Side-chain changes in a nanobody against a MalT-like TPR domain

The nanobody covered a mostly helical surface of a MalT-like TPR region domain-containing protein from Thermogemmatispora. Along that surface, aromatic and aliphatic side chains lay among arginines, acids and glutamines. All structures here were computed, and every stated effect on binding is a prediction that no experiment has checked.

Target: MKLNRAAVHHEGAKLLLTQAQRQGERKRLSEAYRELLQARSALGSDVGLWQMYLDVTEAKLFLAQGDVEQSAWLGVKAWGAAQEMGSVKVEPELRALYASLSRKAVTNASVQRLGLELGIC

Starting nanobody: QVQLQESGGGLEQAGDSLRLSCAASGLPSPLVAMGWFRQAPGKEREFVAYISWDGGSTYYTNSVKGRFTISRDNAKNTVYLQMNSLKPEDTAVYYCARLRGIEFSDSEEYYDYWGQGTQVTVSS

This is the structural model for those sequences.
């Protein structure tokens, strides 16, 4: 089963993201992206629950770079998947993501869509 | 203010080579995957090639595998398409585009910024 390998890479991506946010180093963001791609490759295309978790982490990586449009788009994608699965596990993280995104770009159409999907606005 | 500008198109003979460039400016994030698409007269735009943000992964549509090579120089924010062994069926306007997210896709709906295109014409 490929889940253990994917989980290791995903945890690595989250750690590198945290380090990049605390230290401000763009090179750690590149390493986090590499780990996230490894996690997706290890999963393949058919494990939707884990792809949802990876989408949330990717959204955070784009937010850390200041790419509000990419981040919001991934947030909507992850929430859509969560609703299809009947899962609320990522809702707290997506609400936190929205809070950060709305502070930066509340008028952005993708940010507004994320807020609407989450029932915030 | 995001701009993708293709260059390097022209008129070539079958069997010749040509290198296209795509210069990017104003991207909000430097960690972006890029793709090339093409549109022949009277046809829908089709995927040609993809390169990941770091150049470590590439994908090609079957009709160009072995003949075209996508590459990038991140210091110059530029992506290249080396087109060898050109055929008349390669005649098209070539577009570069930025992928939404980091996961490969050959569907144009997953690309959010597009260049204006550069014409490549291959005569037999």
């Amino acid at each position: 089963m490929k889940l253990n390998r994917a989980a290791v890479h995903h945890e690595g991506a989250k750690l590198l993201l945290t380090q990049a946010q605390r230290q401000g180093e763009r090179k750690r963001l590149s390493e986090a992206y590499r780990e996230l791609l490894q996690a997706r490759s290890a999963l393949g295309s058919d494990v939707g629950l884990w792809q949802m978790y990876l989408d949330v982490t990717e959204a955070k990586l784009f937010l850390a770079q200041g790419d509000v449009e990419q981040s919001a788009w991934l947030g909507v994608k992850a929430w859509g998947a969560a609703q299809e699965m009947g899962s609320v596990k990522v809702e707290p993280e997506l609400r936190a993501l929205y809070a950060s995104l709305s502070r930066k770009a509340v008028t952005n159409a993708s940010v507004q869509r994320l807020g609407l999907e989450l029932g915030i606005c | 203010q995001v701009q993708l500008q293709e260059s390097g198109g022209g008129l070539e003979q079958a069997g010749d080579s040509l290198r296209l460039s795509c210069a990017a400016s104003g991207l909000p994030s430097p960690l972006v995957a890029m793709g090339w698409f093409r549109q022949a007269p009277g046809k829908e735009r089709e995927f040609v090639a993809y390169i990941s943000w770091d150049g470590g992964s590439t994908y090609y549509t079957n009709s160009v595998k072995g003949r075209f090579t996508i590459s990038r120089d991140n210091a110059k924010n530029t992506v290249y398409l080396q087109m060898n062994s050109l055929k008349p069926e390669d005649t098209a306007v070539y577009y570069c585009a930025r992928l939404r997210g980091i996961e490969f896709s050959d569907s144009e709906e997953y690309y959010d910024y597009w260049g204006q295109g550069t014409q490549v014409t291959v005569s037999s």

Residues are numbered sequentially along each chain, with no antibody numbering scheme. A script chose the changes, which were all in the nanobody. Each variant was built from and compared with the parent, the best design up to that point.

1. R98H+E103D changed two charged CDR3 residues. R98 had formed a salt bridge with target D67 and lain against target Q70, while E103 had paired with target R40. The variant ranked worse and could not be placed reliably on the target. Histidine is shorter than arginine and mostly neutral, and aspartate has less reach than glutamate, so either ion pair may have suffered.

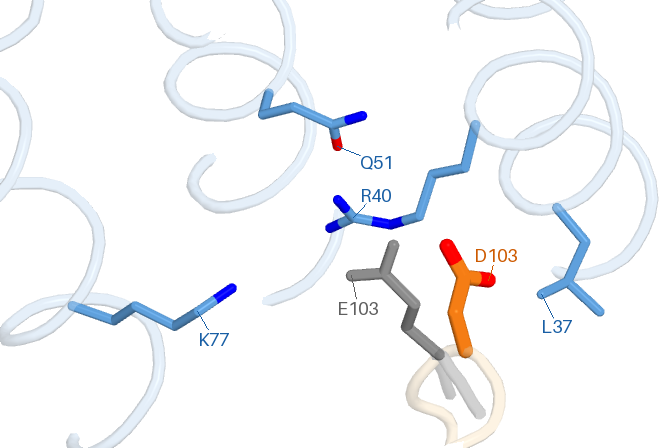
E103D overlaid on the parent's pose near target L37, R40, Q51 and K77, with the old side chain gray, the new one orange and target residues blue. Each close-up shows one of several predicted models, with close polar atoms joined by dashes; the text goes by what most predictions agree on, which may be fewer bonds.

2. L99Y+R100I altered neighbors in CDR3, where the L99 backbone had hydrogen-bonded to target Q70 and R100 had rested on target W73. This pair underperformed in silico, leaving the binding mode uncertain. Branched isoleucine may have been a poor substitute for a long cation beside an indole ring, or tyrosine may have disturbed the loop.

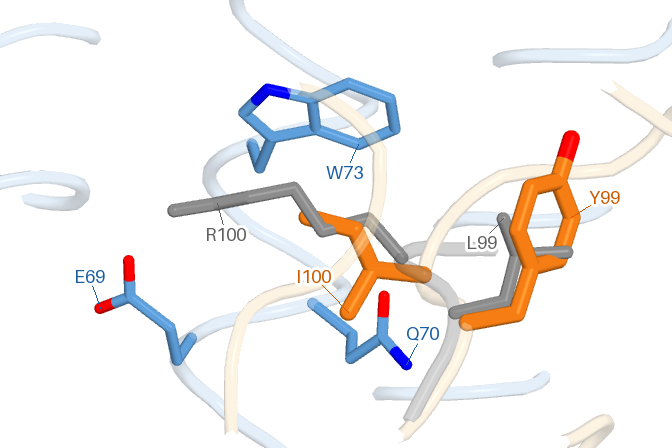
L99Y+R100I laid onto the parent's pose, with target E69, Q70 and W73.

3. P30R+G101R put arginines in CDR1 and CDR3. P30 had touched target R26, and the G101 backbone had hydrogen-bonded to target Q70. The result scored below the parent, with no dependable pose. Repulsion from target R26 was one possible cause, and crowding at the former glycine was another.

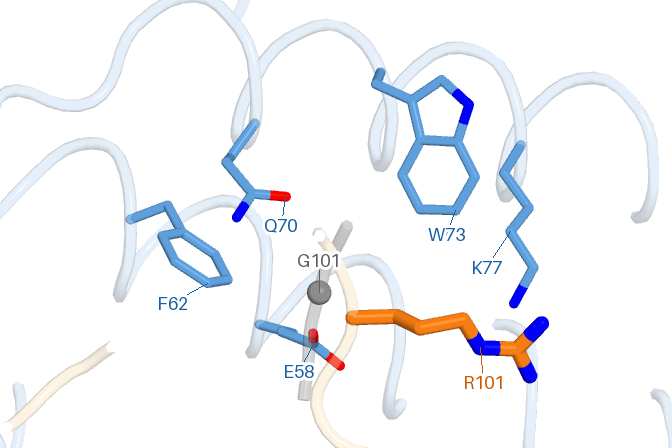
G101R superposed on the parent complex, among target E58, F62, Q70, W73 and K77.

4. P30D+G101L replaced the same proline beside target R26 and the same glycine at target Q70. It ranked worse, and its placement was unresolved. An acid should complement an arginine, so the bulk of leucine at 101 seemed the likelier problem.

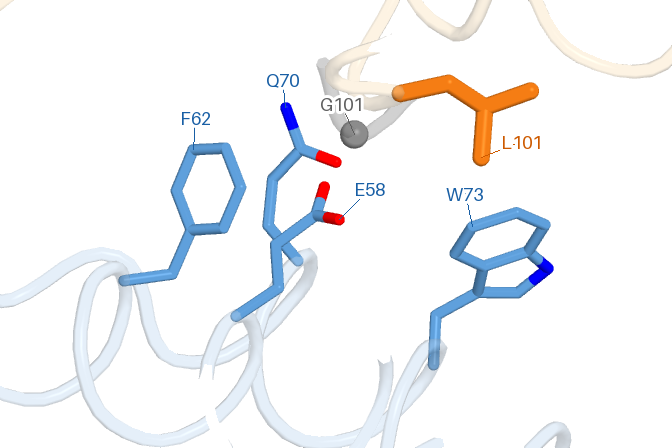
Target E58, F62, Q70 and W73 around G101L, shown in the parent's pose.

5. S29G+G101M removed a CDR1 serine that had hydrogen-bonded to target D67 and touched target F62 and Q65, and again replaced the glycine bonded to target Q70. The parent outperformed it in silico. No trustworthy complex emerged, perhaps because the hydroxyl was gone or because even flexible methionine was too large at 101.

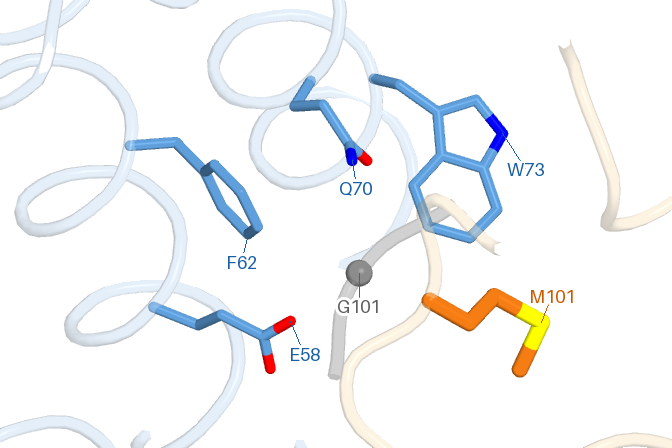
G101M overlaid on the parent's pose beside target E58, F62, Q70 and W73.

6. P30L+L99R exchanged the proline against target R26 and the leucine whose backbone bonded to target Q70. The variant scored far above the parent and replaced it. L30 only grazed target Q65, R99 kept the backbone bond, and the unchanged CDR2 residue S57 gained a hydrogen bond to target R34. These contacts did not readily explain so large a gain. Losing proline may have let CDR1 settle differently, or arginine may have suited the nearby target acids D67 and E69, but neither change was tested alone.

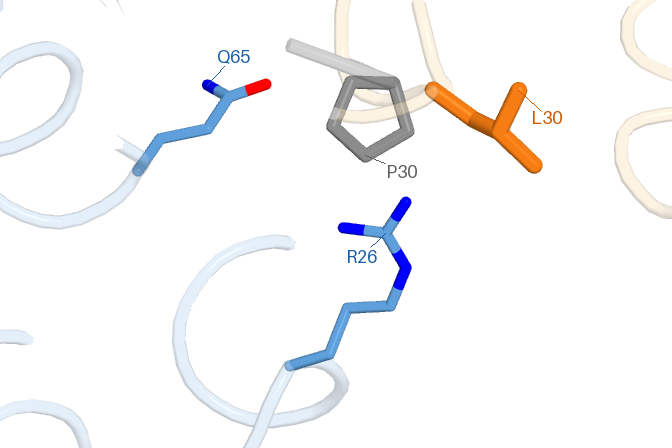
P30L with target R26 and Q65.

7. G101L+E103Q, made on the new parent, changed the glycine bonded to target Q70 and the glutamate paired with target R40. It ranked far worse, without a credible pose. Glutamine kept the length of glutamate but lacked the charge for a salt bridge, and leucine may again have crowded the loop.

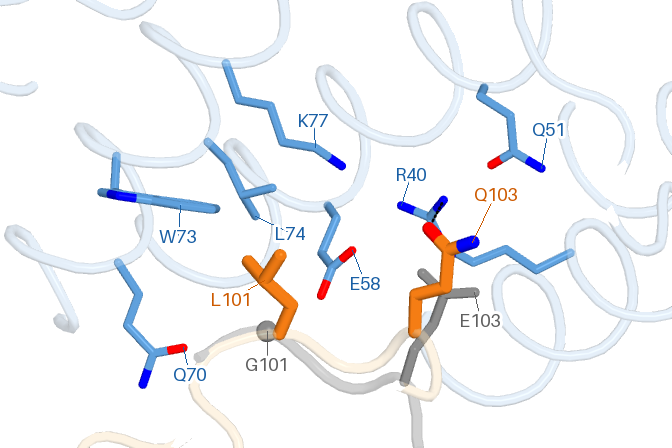
G101L+E103Q amid target R40, Q51, E58, Q70, W73, L74 and K77.

8. S29P+S57T changed two serines. In this parent S29 had hydrogen-bonded to target Q65, and S57 to target R34. The variant underperformed by a wide margin in silico, and its contacts could not be assigned. Proline removed a hydroxyl and a backbone NH while stiffening CDR1. Threonine kept its hydroxyl and looked the milder change, though its added methyl could also have interfered.

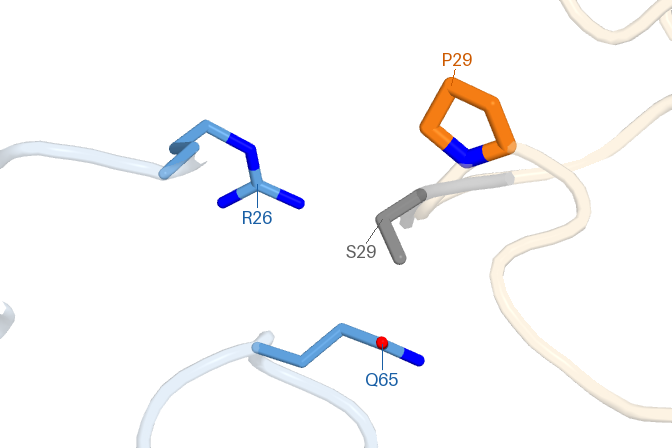
S29P next to target R26 and Q65.

9. D54Q+I102M replaced the CDR2 aspartate that had paired with target R34 and the CDR3 isoleucine that had nestled against target Y33, E58 and F62. The I102 backbone had also bonded to target E58. This design scored far below the parent and had no well-defined pose. Neutralizing 54 probably weakened the attraction to the arginine, and unbranched methionine may have fitted the aromatic patch less snugly.

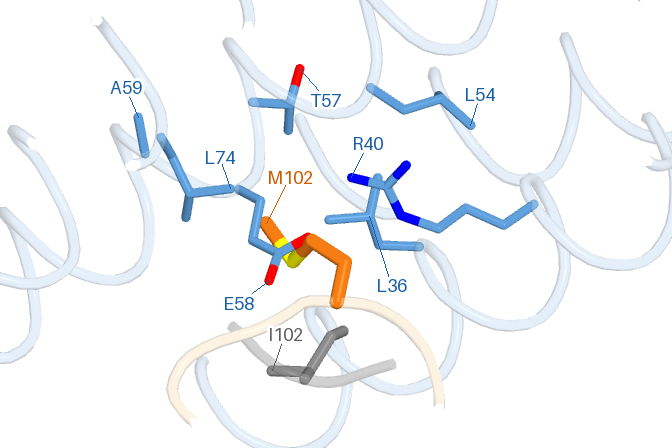
I102M laid onto the parent's pose, with target L36, R40, L54, T57, E58, A59 and L74.

10. S57Q+R99Y altered the serine bonded to target R34 and the arginine whose backbone met target Q70. It ranked far worse, and the modelled arrangement was unreliable. Glutamine may have been too long to reproduce the serine's bond. Tyrosine at 99 had now appeared in two lower-ranked variants, each time with another change.

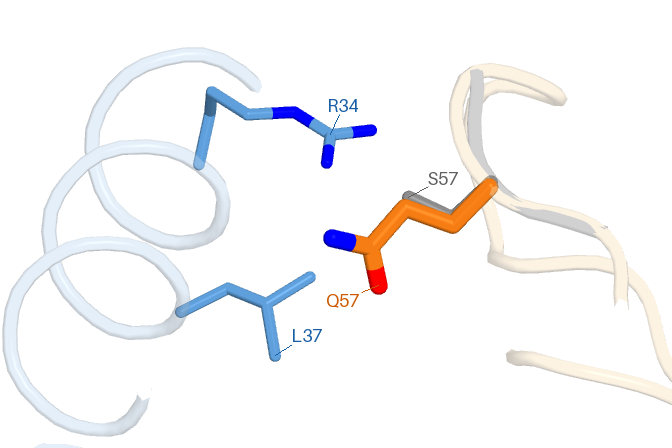
S57Q superposed on the parent complex near target R34 and L37.

11. D54E+I102Y lengthened the acid paired with target R34 and enlarged the residue against target Y33 and F62. The parent ranked far better than this variant, whose position on the target remained doubtful. Since the charge at 54 was preserved, altered reach there or an oversized ring at 102 could have been responsible.

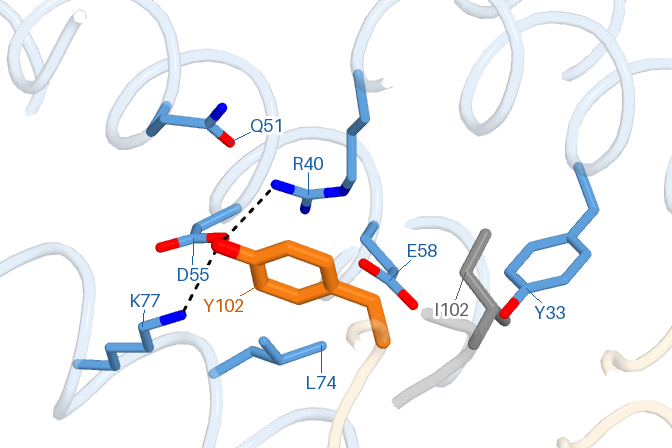
I102Y among target Y33, R40, Q51, D55, E58, L74 and K77.

12. L30D+G56R changed two marginal contacts: L30 had brushed target Q65, and G56 in CDR2 had brushed target R34. The variant outperformed the parent in silico and was carried forward. D30 formed a salt bridge with target R26 and a backbone hydrogen bond to target Q65, whereas R56 brought a like charge close to target R34. The aspartate was therefore the more plausible source of the gain, although it was not isolated. Its presence here also pointed toward G101L as the liability in variant 4, albeit on a different parent.

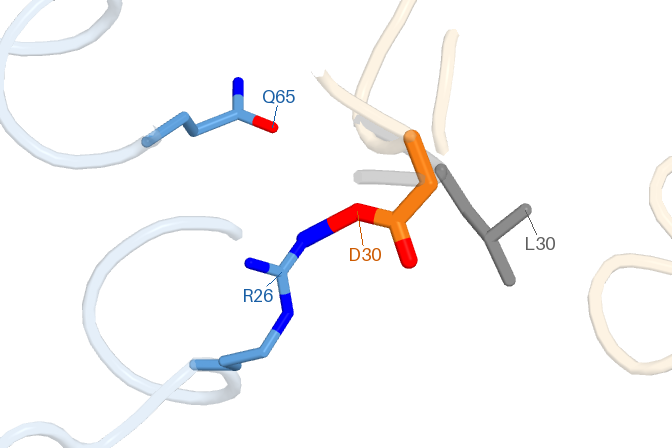
L30D alongside target R26 and Q65.

13. I102P+E103M replaced the isoleucine against target Y33, E58 and F62 and the glutamate paired with target R40. It scored far below the new parent, with no convincing placement. Proline has no backbone NH to donate and may have disrupted the bond to target E58, while methionine could not form an ion pair.

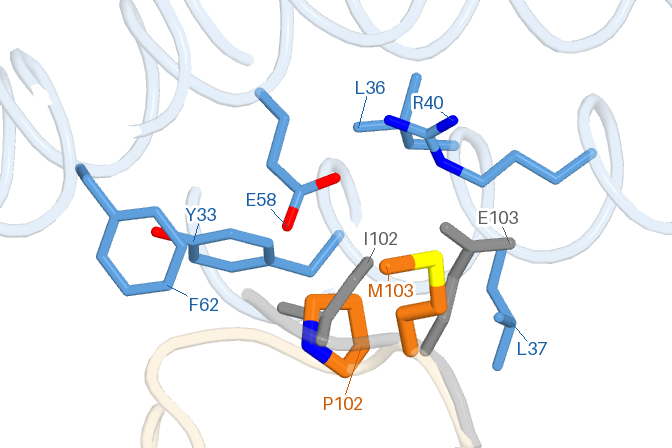
I102P+E103M overlaid on the parent's pose, with target Y33, L36, L37, R40, E58 and F62.

14. R98K+G101S made conservative changes to the arginine paired with target D67 and the glycine bonded to target Q70. The pair ranked far worse and left the pose undetermined. Lysine kept the charge but lacked the flat guanidinium group that suits a carboxylate. Even serine may have been too much at 101, if that site needed glycine's small size or backbone freedom.

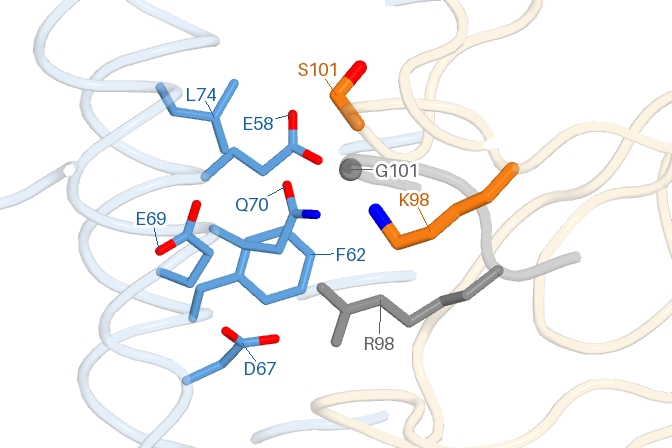
R98K+G101S with target E58, F62, D67, E69, Q70 and L74.

15. L31F+V32R enlarged adjacent CDR1 residues. L31 had sat among target R26, L29, S30, Y33 and Q65, with a backbone bond to the last, while V32 had lightly touched target F62 and Q70. The variant underperformed heavily in silico, and no clear binding mode was found. Phenylalanine may have overfilled the leucine's niche, or arginine may have lacked room next to it.

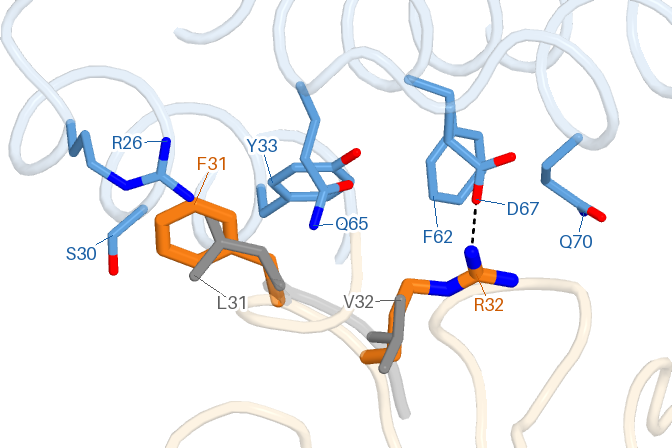
L31F+V32R near target R26, S30, Y33, F62, Q65, D67 and Q70.

16. L31Y+D54N changed that same enclosed leucine and the aspartate paired with target R34. It scored far below the parent, again without a reliable pose. A second aromatic replacement at 31 was consistent with limited space there, but asparagine also removed the charge at 54, so the cause remained ambiguous.

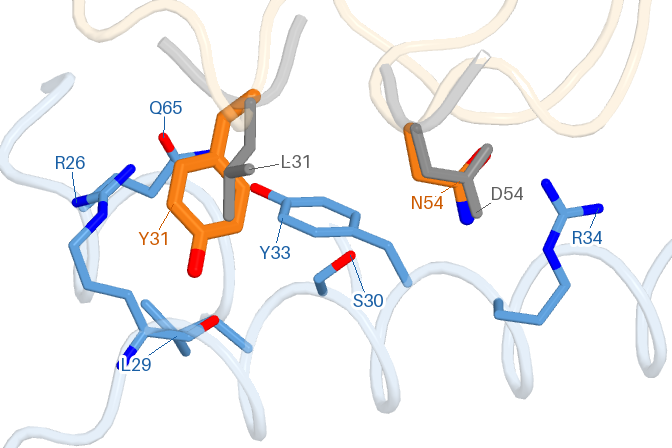
L31Y+D54N laid onto the parent's pose, with target R26, L29, S30, Y33, R34 and Q65.

The best design overall was variant 12, which differed from the start by P30D+G56R+L99R. It ranked far better than the starting nanobody, and its interface was predicted with confidence.

Final nanobody: QVQLQESGGGLEQAGDSLRLSCAASGLPSDLVAMGWFRQAPGKEREFVAYISWDGRSTYYTNSVKGRFTISRDNAKNTVYLQMNSLKPEDTAVYYCARRRGIEFSDSEEYYDYWGQGTQVTVSS

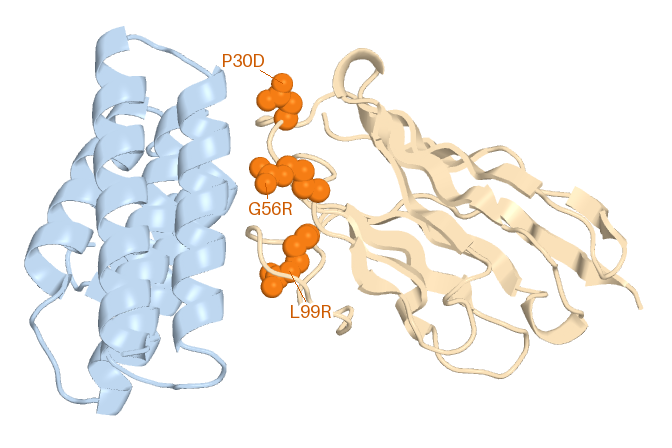
The whole final complex, with the target pale blue, the nanobody pale orange and side chains that differ from the start as orange spheres.

The predictions favored a binder that met this target's charges with opposite ones: aspartates at 30 and 54 for target R26 and R34, glutamate at 103 for target R40, and arginine at 98 for target D67. Between them, aliphatic L31 and I102 and aromatic W53 covered the patch around target Y33, while R100 and Y110 lay against target W73. Serines at 29 and 57 supplied short-reach hydrogen bonds, and the backbone at 99 and 101 engaged target Q70. Arginine at 99 belonged to the favored design, whereas arginine at 56 may merely have been tolerated.

The predictions argued against replacing G101, putting aromatics at 31, 99 or 102, introducing proline at 29 or 102, and neutralizing or resizing the salt-bridging residues at 54, 98 and 103. Because every change came paired with another, these preferences remain inferences. Both computed gains came from variants that changed lightly engaged side chains and left the established ion pairs and hydrophobic anchors in place.